# Shaping an antibody interface against a death-on-curing protein

The target was a death-on-curing family protein from Paucilactobacillus, possibly a single domain of it. Its site lay mainly on helices, bordered by loops and a short strand.

Target sequence: MNNIIYLTADIVIAINHQIVEINGVPKQKASIKDSKALESLIALPKQTSFGQELYPSMSAKAAIIFIKIIKKHVFADANKRTAVISLLWFLRKNNYNLNVNQKQLADYTLLIAKTDDNQLNYNNIIRWIDERISKTV

Starting antibody Fv: VH: EVQLVESGGGLVQPGGSLKLSCAASGFTLSIDDAHWVRQASGKGLEWVGRIKDKTDGYATAYAASMRGRLTISRDDSKNTAFLQMNSLKSDDTAMYYCVILFFIGGSQWGQGTLVTVSS VL: DIVMTQSPLSLSVTPGEPASISCRSSQSLLDGNGFTRLEWYLQKPGQSPQPLIYLVSDRYSGVPDRFSGSGSGTDFTLKIIRVEAEDAGTYYCMQGLQDPLTFGQGTRLEIK

The predicted pose of the binder on its target:
Amino acid sequence: MNNIIYLTADIVIAINHQIVEINGVPKQKASIKDSKALESLIALPKQTSFGQELYPSMSAKAAIIFIKIIKKHVFADANKRTAVISLLWFLRKNNYNLNVNQKQLADYTLLIAKTDDNQLNYNNIIRWIDERISKTV
Amino acid sequence: EVQLVESGGGLVQPGGSLKLSCAASGFTLSIDDAHWVRQASGKGLEWVGRIKDKTDGYATAYAASMRGRLTISRDDSKNTAFLQMNSLKSDDTAMYYCVILFFIGGSQWGQGTLVTVSS
Amino acid sequence: DIVMTQSPLSLSVTPGEPASISCRSSQSLLDGNGFTRLEWYLQKPGQSPQPLIYLVSDRYSGVPDRFSGSGSGTDFTLKIIRVEAEDAGTYYCMQGLQDPLTFGQGTRLEIK
């Protein structure tokens, strides 16, 4: 846990660019609409209050990034797909598998995207991830 | 707009050395693994080796047939990967391709650079 | 090493007719994130391999929809529903799951 590999703004931007370049519809653009929002959200997994991490577990760190990429719309296109791939990247680089199929993950992502921000239950999302991850080594 | 461009190929004598370059433009190389693949004239495609990104410690791996004669490196500030080849043999004559494998699936290929090992 | 086996090795097709190419891997290409790391390429004479399909069935941007990929586990298929003259070349499958990356032997597609 002490050597966690975190997402950076550059990594998330590169993920978005790859999605648009490979899977993009003609005339989609890999561009950032709100770079300040992106810098803020990638800092959240490390956030502390009174010396304690606000997101102490792997599942909590993964969840907060996943939710914020979906909801903050920091990119011109492919925000949901960028959130999914960023989640998978974060878990893989820290030696976790996410034990879901592509459809289950897409459906859950869409559910989060369609839920009003004031109705989102962050603890339920954290638990959903926690129940479905396993460490590979 | 998105391109990989290999360079540094040419004619070299057996026992010689060459350093190939792979320059990326239109995308950032630094988060992806860089692979080298070769193809001898009229033959299939053969993996040569790769270097992983910084988050995996730039770990390298090489084809068994070429182990000990290759060094793969990268300079992320220049968006470039390199293949140093030493002790070249005539059966190393091939077109050498740089290949980026994306985490999301898929790949980007360069046009290739020809290495000819001949007296 | 994962062995990739293509069939047929050569195929001659009349323009407008379908073509089908098979690729079999010696083991599953499914990774720990649920991605099946199988790709298809076309190499036209004198050119570098050009990507067609990744993750079994996803077309690269700009690839015509007459190309489709399918399969699971160890058995994969590339189909062209109506072959055109520009489709001539050698088709390769590749596994991207593990080192060394390995390729099928190639299937030469000729247009009658």
């Amino acid at each position: 846990m002490n050597n966690i590999i975190y997402l950076t703004a550059d990594i998330v931007i590169a993920i978005n660019h790859q999605i648009v370049e490979i899977n993009g519809v003609p005339k989609q653009k890999a561009s950032i609409k709100d770079s300040k929002a992106l810098e803020s959200l990638i800092a959240l997994p490390k956030q502390t209050s009174f010396g304690q991490e606000l997101y102490p577990s792997m599942s909590a760190k993964a969840a907060i990034i996943f939710i914020k990429i979906i909801k903050k719309h920091v990119f011109a296109d492919a925000n949901k797909r960028t959130a999914v791939i960023s989640l998978l990247w974060f878990l893989r680089k820290n030696n976790y598998n996410l034990n879901v199929n592509q459809k289950q993950l897409a459906d859950y992502t869409l559910l989060i995207a369609k839920t009003d921000d004031n109705q989102l239950n962050y603890n339920n999302i954290i638990r959903w991830i926690d129940e479905r991850i396993s460490k590979t080594v | 707009e998105v391109q990989l461009v290999e360079s540094g190929g040419g004619l070299v004598q057996p026992g010689g050395s060459l350093k190939l370059s792979c320059a990326a433009s239109g995308f950032t190389l630094s988060i992806d693994d860089a692979h080298w693949v070769r193809q001898a004239s009229g033959k299939g495609l053969e993996w040569v080796g790769r270097i992983k990104d910084k988050t995996d410690g730039y770990a390298t791996a090489y084809a068994a047939s070429m182990r000990g004669r290759l060094t793969i490196s990268r300079d992320d500030s220049k968006n470039t990967a390199f293949l140093q080849m030493n002790s070249l043999k005539s059966d190393d004559t091939a077109m050498y391709y740089c290949v980026i494998l994306f985490f999301i699936g898929g790949s980007q290929w360069g046009q290739g650079t020809l290495v000819t090992v001949s007296s | 090493d994962i062995v990739m086996t293509q069939s047929p090795l050569s195929l001659s097709v009349t323009p407008g007719e379908p073509a089908s190419i098979s690729c079999r891997s010696s083991q599953s290409l499914l990774d720990g994130n649920g991605f099946t790391r199988l790709e298809w390429y076309l190499q036209k004479p004198g050119q570098s391999p050009q990507p067609l399909i990744y993750l079994v069935s996803d077309r690269y941007s700009g690839v015509p929809d007459r190309f489709s990929g399918s399969g699971s586990g160890t058995d994969f298929t590339l189909k062209i529903i109506r072959v055109e003259a520009e489709d001539a070349g050698t088709y390769y499958c590749m596994q991207g799951l593990q080192d060394p990356l390995t390729f099928g032997q190639g299937t030469r597609l000729e247009i009658k």

Binder residues are labelled HC (heavy chain) or LC (light chain) and numbered sequentially along each chain; unlabelled residues belong to the target. Every structure and binding outcome here was computed, not measured. Each round mutated the best design so far, called the template, and was compared with it.

## Round 1: arginine in place of LC Ser61

Predicted binding was improved, and this design became the template. The serine, in CDR-L2, had only grazed Glu21 and Ile22. Arginine formed a salt bridge with Glu21 and a hydrogen bond to the Val20 backbone, while its own backbone bonded to that of Ile22. A long, positive side chain probably suited this acidic, polar edge.

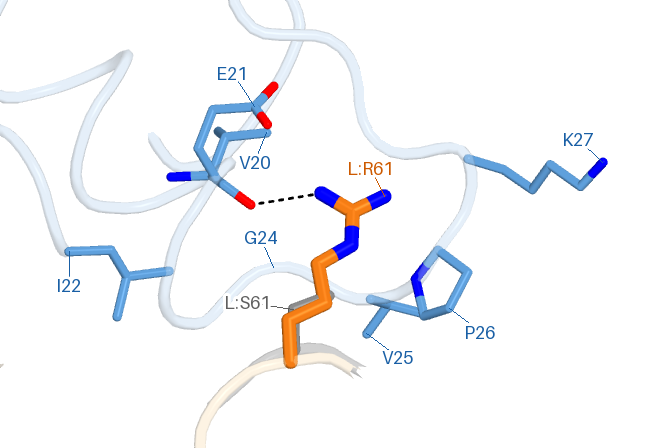
Arginine in place of LC Ser61 near Val20, Glu21 and Ile22, with the old side chain gray, the new one orange and target residues blue. Dashes in these pictures mark polar contacts in a single prediction; the discussion ignores those that don't recur across predictions.

## Round 2: aspartate in place of HC Gly26, leucine in place of HC Asp32 and HC Phe102, phenylalanine in place of LC Tyr54

Predicted affinity fell sharply. HC Leu32 could only pack against Gln18, where aspartate had made a hydrogen bond, and LC Phe54 lacked the hydroxyl that had bonded to Asn23. The other two positions kept their contacts. Leaving two target amides without these partners was a plausible cost.

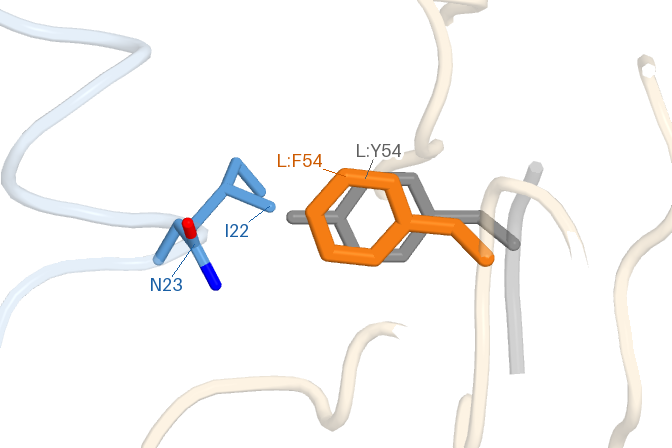
Phenylalanine in place of LC Tyr54, beside Ile22 and Asn23.

## Round 3: tyrosine in place of HC Ile104 and LC Phe35, serine in place of LC Arg61, isoleucine in place of LC Leu101

This design scored below the template. HC Tyr104 gained a hydrogen bond to the Gln18 backbone but left Ile22. LC Tyr35 packed as before, and LC Ile101 made no lasting contact. Restoring serine removed the Val20 and Glu21 interactions, probably surrendering the first round's gain.

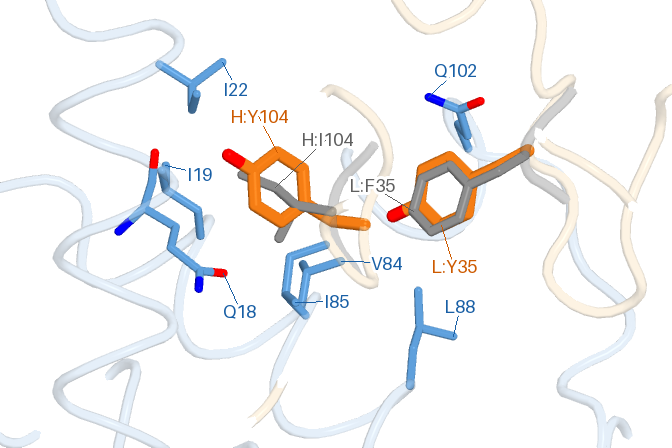
Tyrosine in place of HC Ile104 and LC Phe35, with Gln18, Ile22, Ile85 and Leu88.

## Round 4: glutamate in place of HC Asp56, isoleucine in place of HC Phe102, phenylalanine in place of LC Tyr54, leucine in place of LC Arg61

The predicted effect was strongly negative. HC Glu56 preserved the salt bridge to Lys93, and HC Ile102 still lay against Gln18 and Ile22. However, the nonpolar LC replacements gave up bonds to Asn23, Val20 and Glu21. As in round 2, those polar losses could not be separated from removal of the HC Phe102 ring.

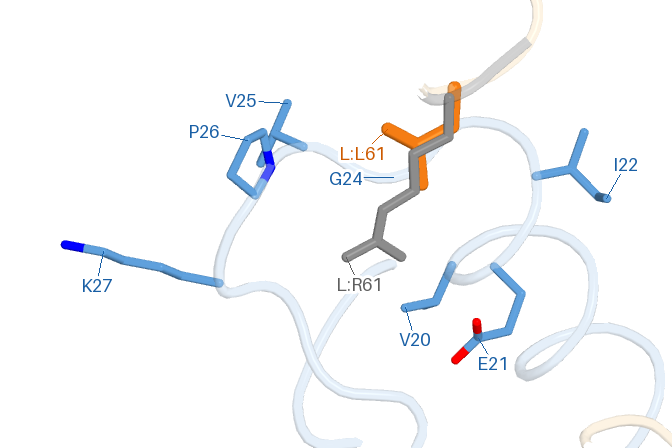
Leucine in place of LC Arg61, near Val20, Glu21 and Ile22.

## Round 5: valine in place of HC Ile31 and LC Gly34, asparagine in place of HC Asp53, lysine in place of HC Gly105

Predicted binding was reduced. Neutral HC Asn53 lost the salt bridge to Lys93, and the hydrogen bond from HC Thr55 to that lysine also disappeared, a likely source of the decline. HC Val31 retained Ile11 and Ala14, LC Val34 reached Leu88 and Leu98, and HC Lys105 found no stable partner.

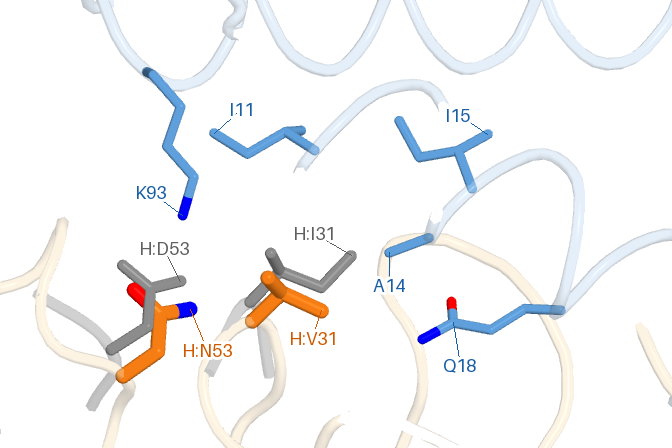
Valine in place of HC Ile31 and asparagine in place of HC Asp53, with Ile11, Ala14 and Lys93.

## Round 6: methionine in place of HC Thr55, threonine in place of HC Phe102, lysine in place of HC Phe103, leucine in place of HC Gly105

The variant scored far below the template. Its placement was too uncertain for new contacts to be read. In the template, HC Phe103 in CDR-H3 had rested against Ile85, Leu88, Trp89 and Arg92, so a lysine there would have faced hydrophobic surface and a like charge.

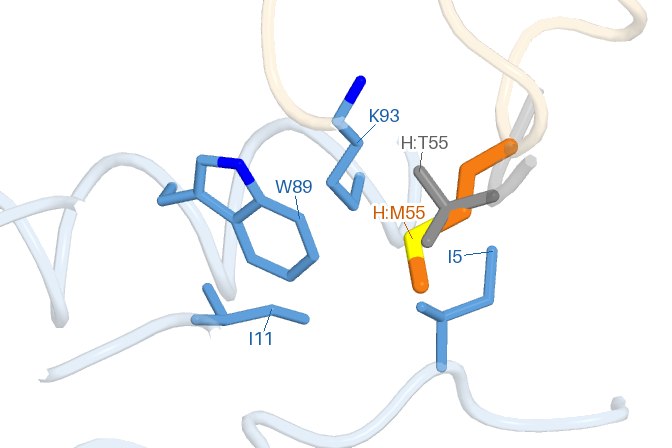
Methionine in place of HC Thr55, with Ile5, Trp89 and Lys93.

## Round 7: tyrosine in place of LC Phe35

Predicted binding was essentially unchanged, and the template stayed. Either ring packed against Leu88 and Gln102. The salt bridge from LC Arg61 to Glu21 vanished without evident penalty, suggesting that arginine's value did not rest on that pair alone.

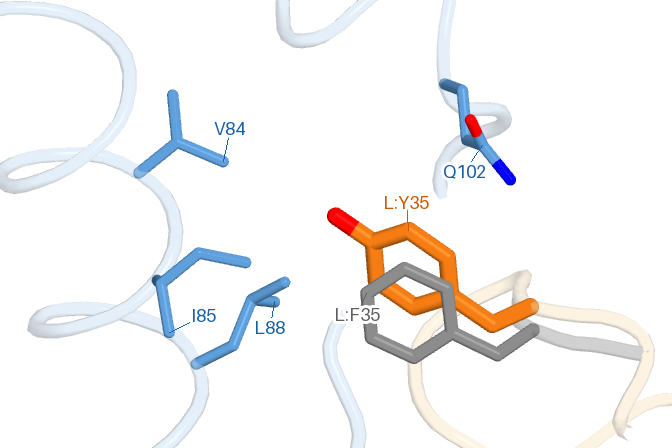
Tyrosine in place of LC Phe35, beside Leu88 and Gln102.

## Round 8: valine in place of HC Gly26 and HC Ile104, aspartate in place of LC Gly32, isoleucine in place of LC Tyr54

These mutations were expected to reduce affinity. HC Val26 lost the backbone hydrogen bond to His17, the shorter HC Val104 no longer reached Ile22, and LC Ile54 only brushed Ile22 and Asn23. New packing of LC Asp32 on Asn97 apparently could not offset the looser hold on the helix.

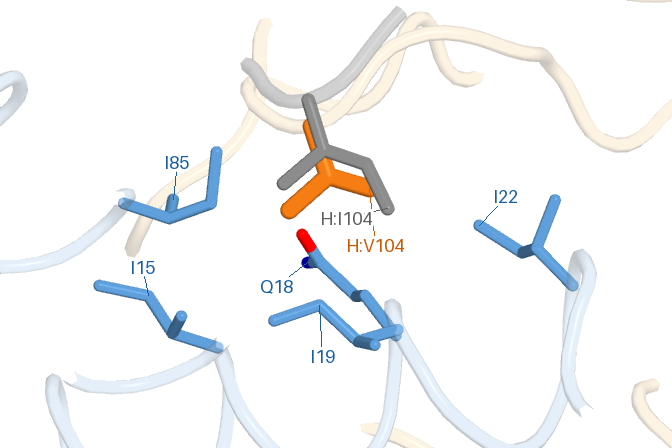
Valine in place of HC Ile104, among Gln18, Ile19, Ile22 and Ile85.

## Round 9: tyrosine in place of HC Ile104 and LC Phe35, alanine in place of LC Gly34

Predicted affinity held about level, so the template was retained. HC Tyr104 exchanged packing on Ile19 and Ile22 for a bond to the Gln18 backbone. LC Ala34 touched Asn101 and bonded through its backbone to Gln102. The two tyrosines were tolerated here, which pointed to the missing arginine as a likely problem in round 3.

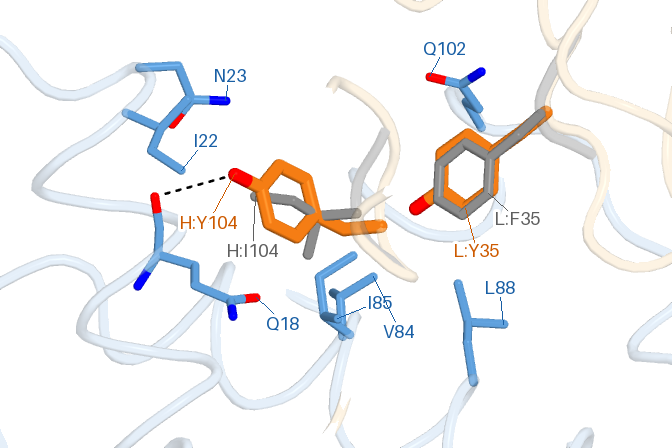
Tyrosine in place of HC Ile104 and LC Phe35, with Gln18, Ile85, Leu88 and Gln102.

## Round 10: alanine in place of HC Gly106, glutamate in place of LC Asp31, serine in place of LC Gly32

Predicted affinity rose, and all three mutations entered the template. HC Ala106 added packing on Ile22, while LC Glu31, like the aspartate, stayed out of steady contact. LC Ser32, replacing a glycine that had scarcely met the target, packed on Asn97. LC Asn33 left Leu88, and CDR-L1 made new backbone-to-backbone bonds: LC Ser32 and LC Gly34 with Val100, and LC Asn33 with Leu98. This strand-like pairing plausibly contributed, although no mutation was tested alone.

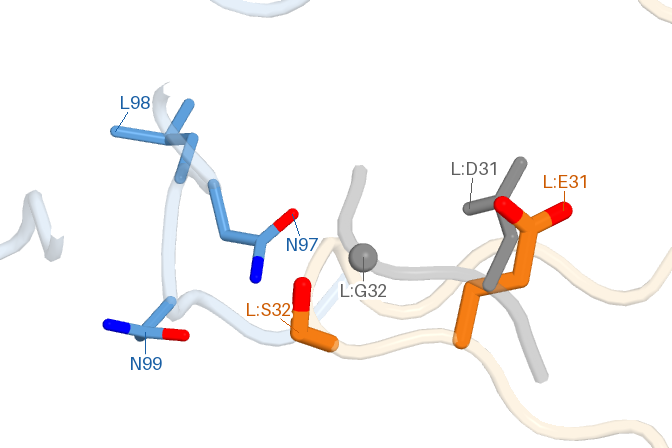
Serine in place of LC Gly32 and glutamate in place of LC Asp31 near Asn97, Leu98 and Asn99, with the old binder laid onto the new pose.

## Round 11: tyrosine in place of LC Phe35

Predicted binding was again about the same. Tyrosine reached Ile85 as well as Leu88 and Gln102, but the extra contact brought no clear benefit, and the template kept phenylalanine.

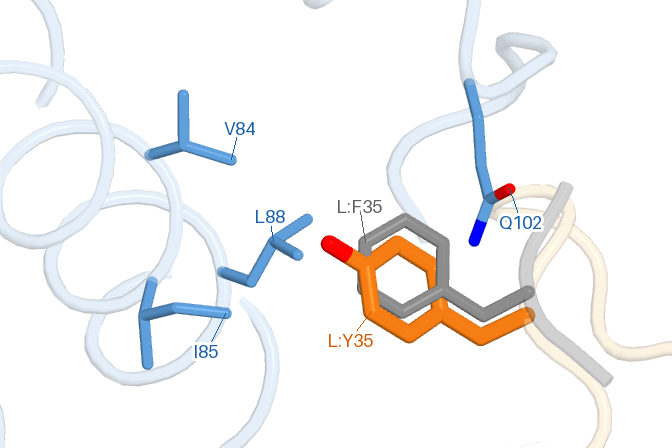
Tyrosine in place of LC Phe35, with Ile85, Leu88 and Gln102.

## Round 12: isoleucine in place of HC Thr55

The predicted effect was neutral, and the mutation was not kept. Isoleucine preserved this CDR-H2 position's packing on Ile5, Trp89 and Lys93 but could not hydrogen-bond to the lysine. That bond therefore seemed dispensable, which made the lost salt bridge the stronger suspect in round 5.

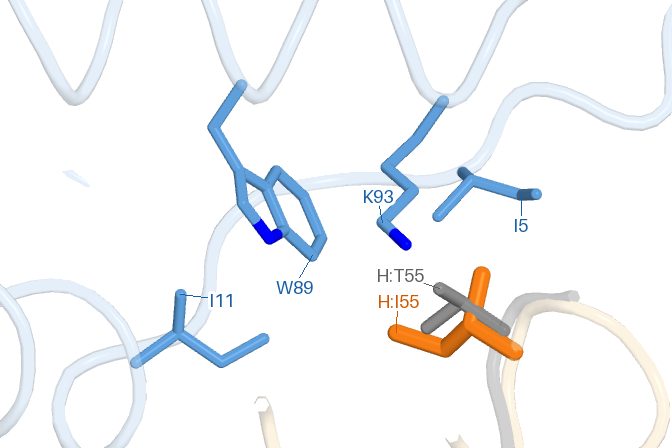
Isoleucine in place of HC Thr55, against Ile5, Trp89 and Lys93.

## Round 13: serine in place of HC Gly26, tryptophan in place of HC Asp56, histidine in place of LC Ser32 and LC Gly34

Predicted affinity fell. HC Ser26 kept the bond to His17, but HC Trp56 traded a salt bridge with Lys93 for packing on Arg92 and Lys93. Although LC His34 bonded to the backbone of Leu98 and Val100, the backbone-to-backbone pairing was lost. Bulkier side chains seemed a poor substitute for either arrangement.

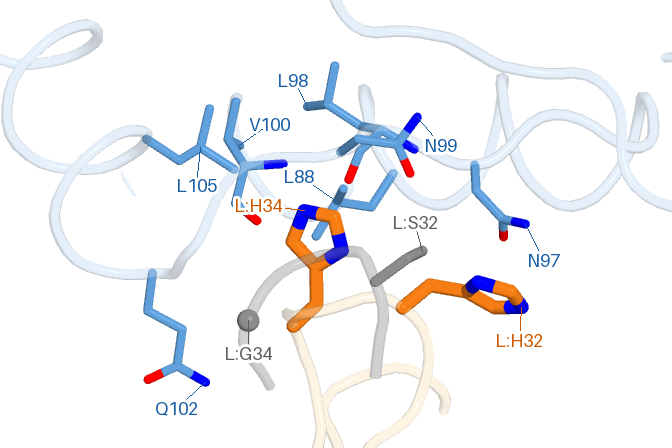
Histidine in place of LC Ser32 and LC Gly34, with Asn97, Leu98 and Val100.

## Round 14: isoleucine in place of HC Phe103, aspartate in place of LC Asn33, asparagine in place of LC Gly34, tyrosine in place of LC Phe35

This combination scored below the template. HC Ile103 kept Trp89 and gained Ile15 and Gln18, but abandoned Ile85, Leu88 and Arg92. CDR-L1 again lost its backbone pairing, despite a bond from LC Asn34 to Val100. Since LC Tyr35 alone had been neutral, these two disruptions were the likelier causes.

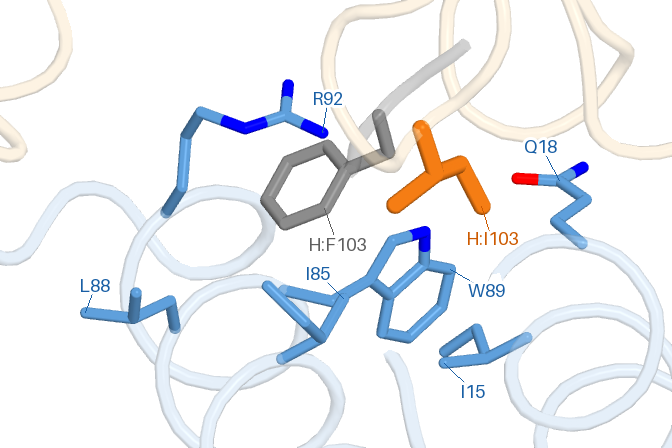
Isoleucine in place of HC Phe103, with Ile15, Ile85, Leu88 and Trp89.

## Round 15: phenylalanine in place of HC Leu29, tyrosine in place of HC Thr55 and LC Phe35, arginine in place of HC Leu101

Together these were expected to enhance affinity, and all joined the template. HC Tyr55 extended the packing on Ile5, Trp89 and Lys93 to Ile11, covering more hydrophobic surface than threonine or isoleucine had. LC Tyr35 again reached Ile85. The broader ring at HC position 55 offered the most direct explanation, though HC Phe29 and HC Arg101, neither in steady contact, could have acted through loop shape.

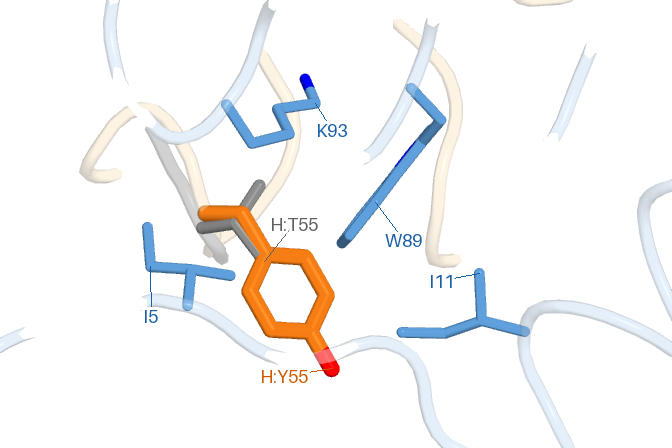
Tyrosine in place of HC Thr55, with Ile5, Ile11, Trp89 and Lys93.

## Round 16: tyrosine in place of HC Phe27, valine in place of HC Thr28, leucine in place of HC Phe103 and LC Asn33

Predicted binding was greatly reduced. HC Tyr27 packed on His17, while HC Val28 drew clear of Gln18. HC Leu103 picked up Ile15 but lost Leu88 and Arg92, and LC Leu33 packed on Leu88 as the CDR-L1 backbone bonds disappeared. As in round 14, the central ring and the pairing were lost together, so their costs could not be separated.

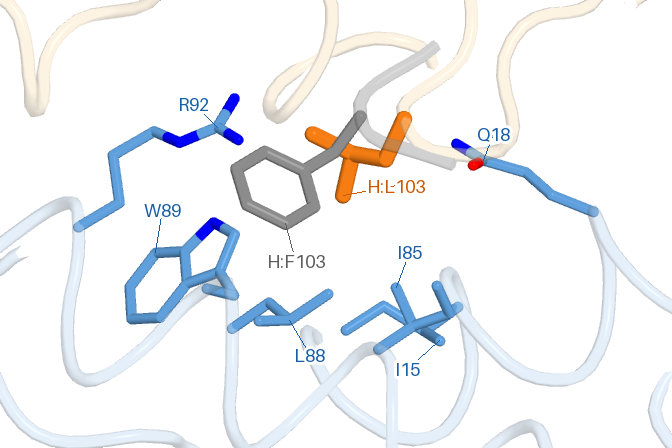
Leucine in place of HC Phe103, with Ile15, Ile85, Leu88 and Trp89.

## Round 17: asparagine in place of HC Thr28, tyrosine in place of HC Asp53, glutamine in place of LC Tyr35, leucine in place of LC Tyr60

Predicted affinity dropped steeply. LC Gln35 only skimmed Leu88, where the ring had covered Ile85, Leu88 and Gln102. HC Tyr53 hydrogen-bonded to Trp89 and Lys93 but gave up a salt bridge. LC Leu60 still met Ile22, and HC Asn28 had no stable contact. The lost ring and charge probably outweighed a new salt bridge between LC Glu31 and Arg92.

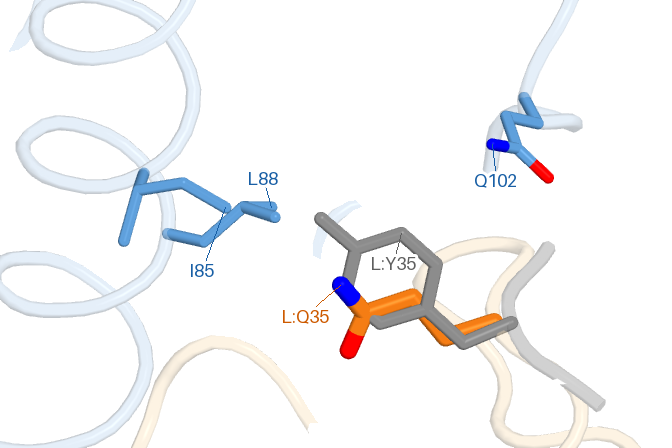
Glutamine in place of LC Tyr35, near Ile85, Leu88 and Gln102.

## The final design

The round 15 design, carrying the mutations of rounds 1, 10 and 15, was the best overall. It scored far above the starting antibody, with a confidently predicted interface.

Final sequence: VH: EVQLVESGGGLVQPGGSLKLSCAASGFTFSIDDAHWVRQASGKGLEWVGRIKDKYDGYATAYAASMRGRLTISRDDSKNTAFLQMNSLKSDDTAMYYCVIRFFIGASQWGQGTLVTVSS VL: DIVMTQSPLSLSVTPGEPASISCRSSQSLLESNGYTRLEWYLQKPGQSPQPLIYLVSDRYRGVPDRFSGSGSGTDFTLKIIRVEAEDAGTYYCMQGLQDPLTFGQGTRLEIK

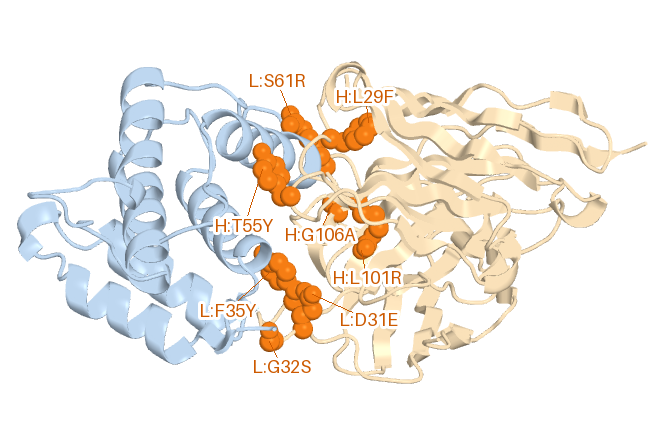
The final complex, with the target pale blue, the binder pale orange and side chains that differ from the start as orange spheres.

## What the target wanted from a binder

The predictions favored aromatic cover for the hydrophobic surface: HC Phe103 over Ile85, Leu88 and Trp89, either phenylalanine or tyrosine at LC position 35, and HC Tyr55 reaching Ile5 and Ile11. HC Phe102, HC Ile104 and HC Ala106 packed around Ile22.

At the polar margins, they favored HC Asp53 and HC Asp56 beside Lys93, HC Asp32 for Gln18, LC Tyr54 for Asn23, and LC Arg61, which in the final model bonded to the Val20 and Pro26 backbone rather than to Glu21. LC Ser32, LC Asn33 and LC Gly34 supplied backbone pairing with Leu98 and Val100.

Changes to avoid were removing the central rings, neutralizing the partners of Lys93, stripping those hydrogen-bonding groups and crowding the paired CDR-L1 loop. Most of these appeared only in combined mutations, so their individual predicted costs remained uncertain.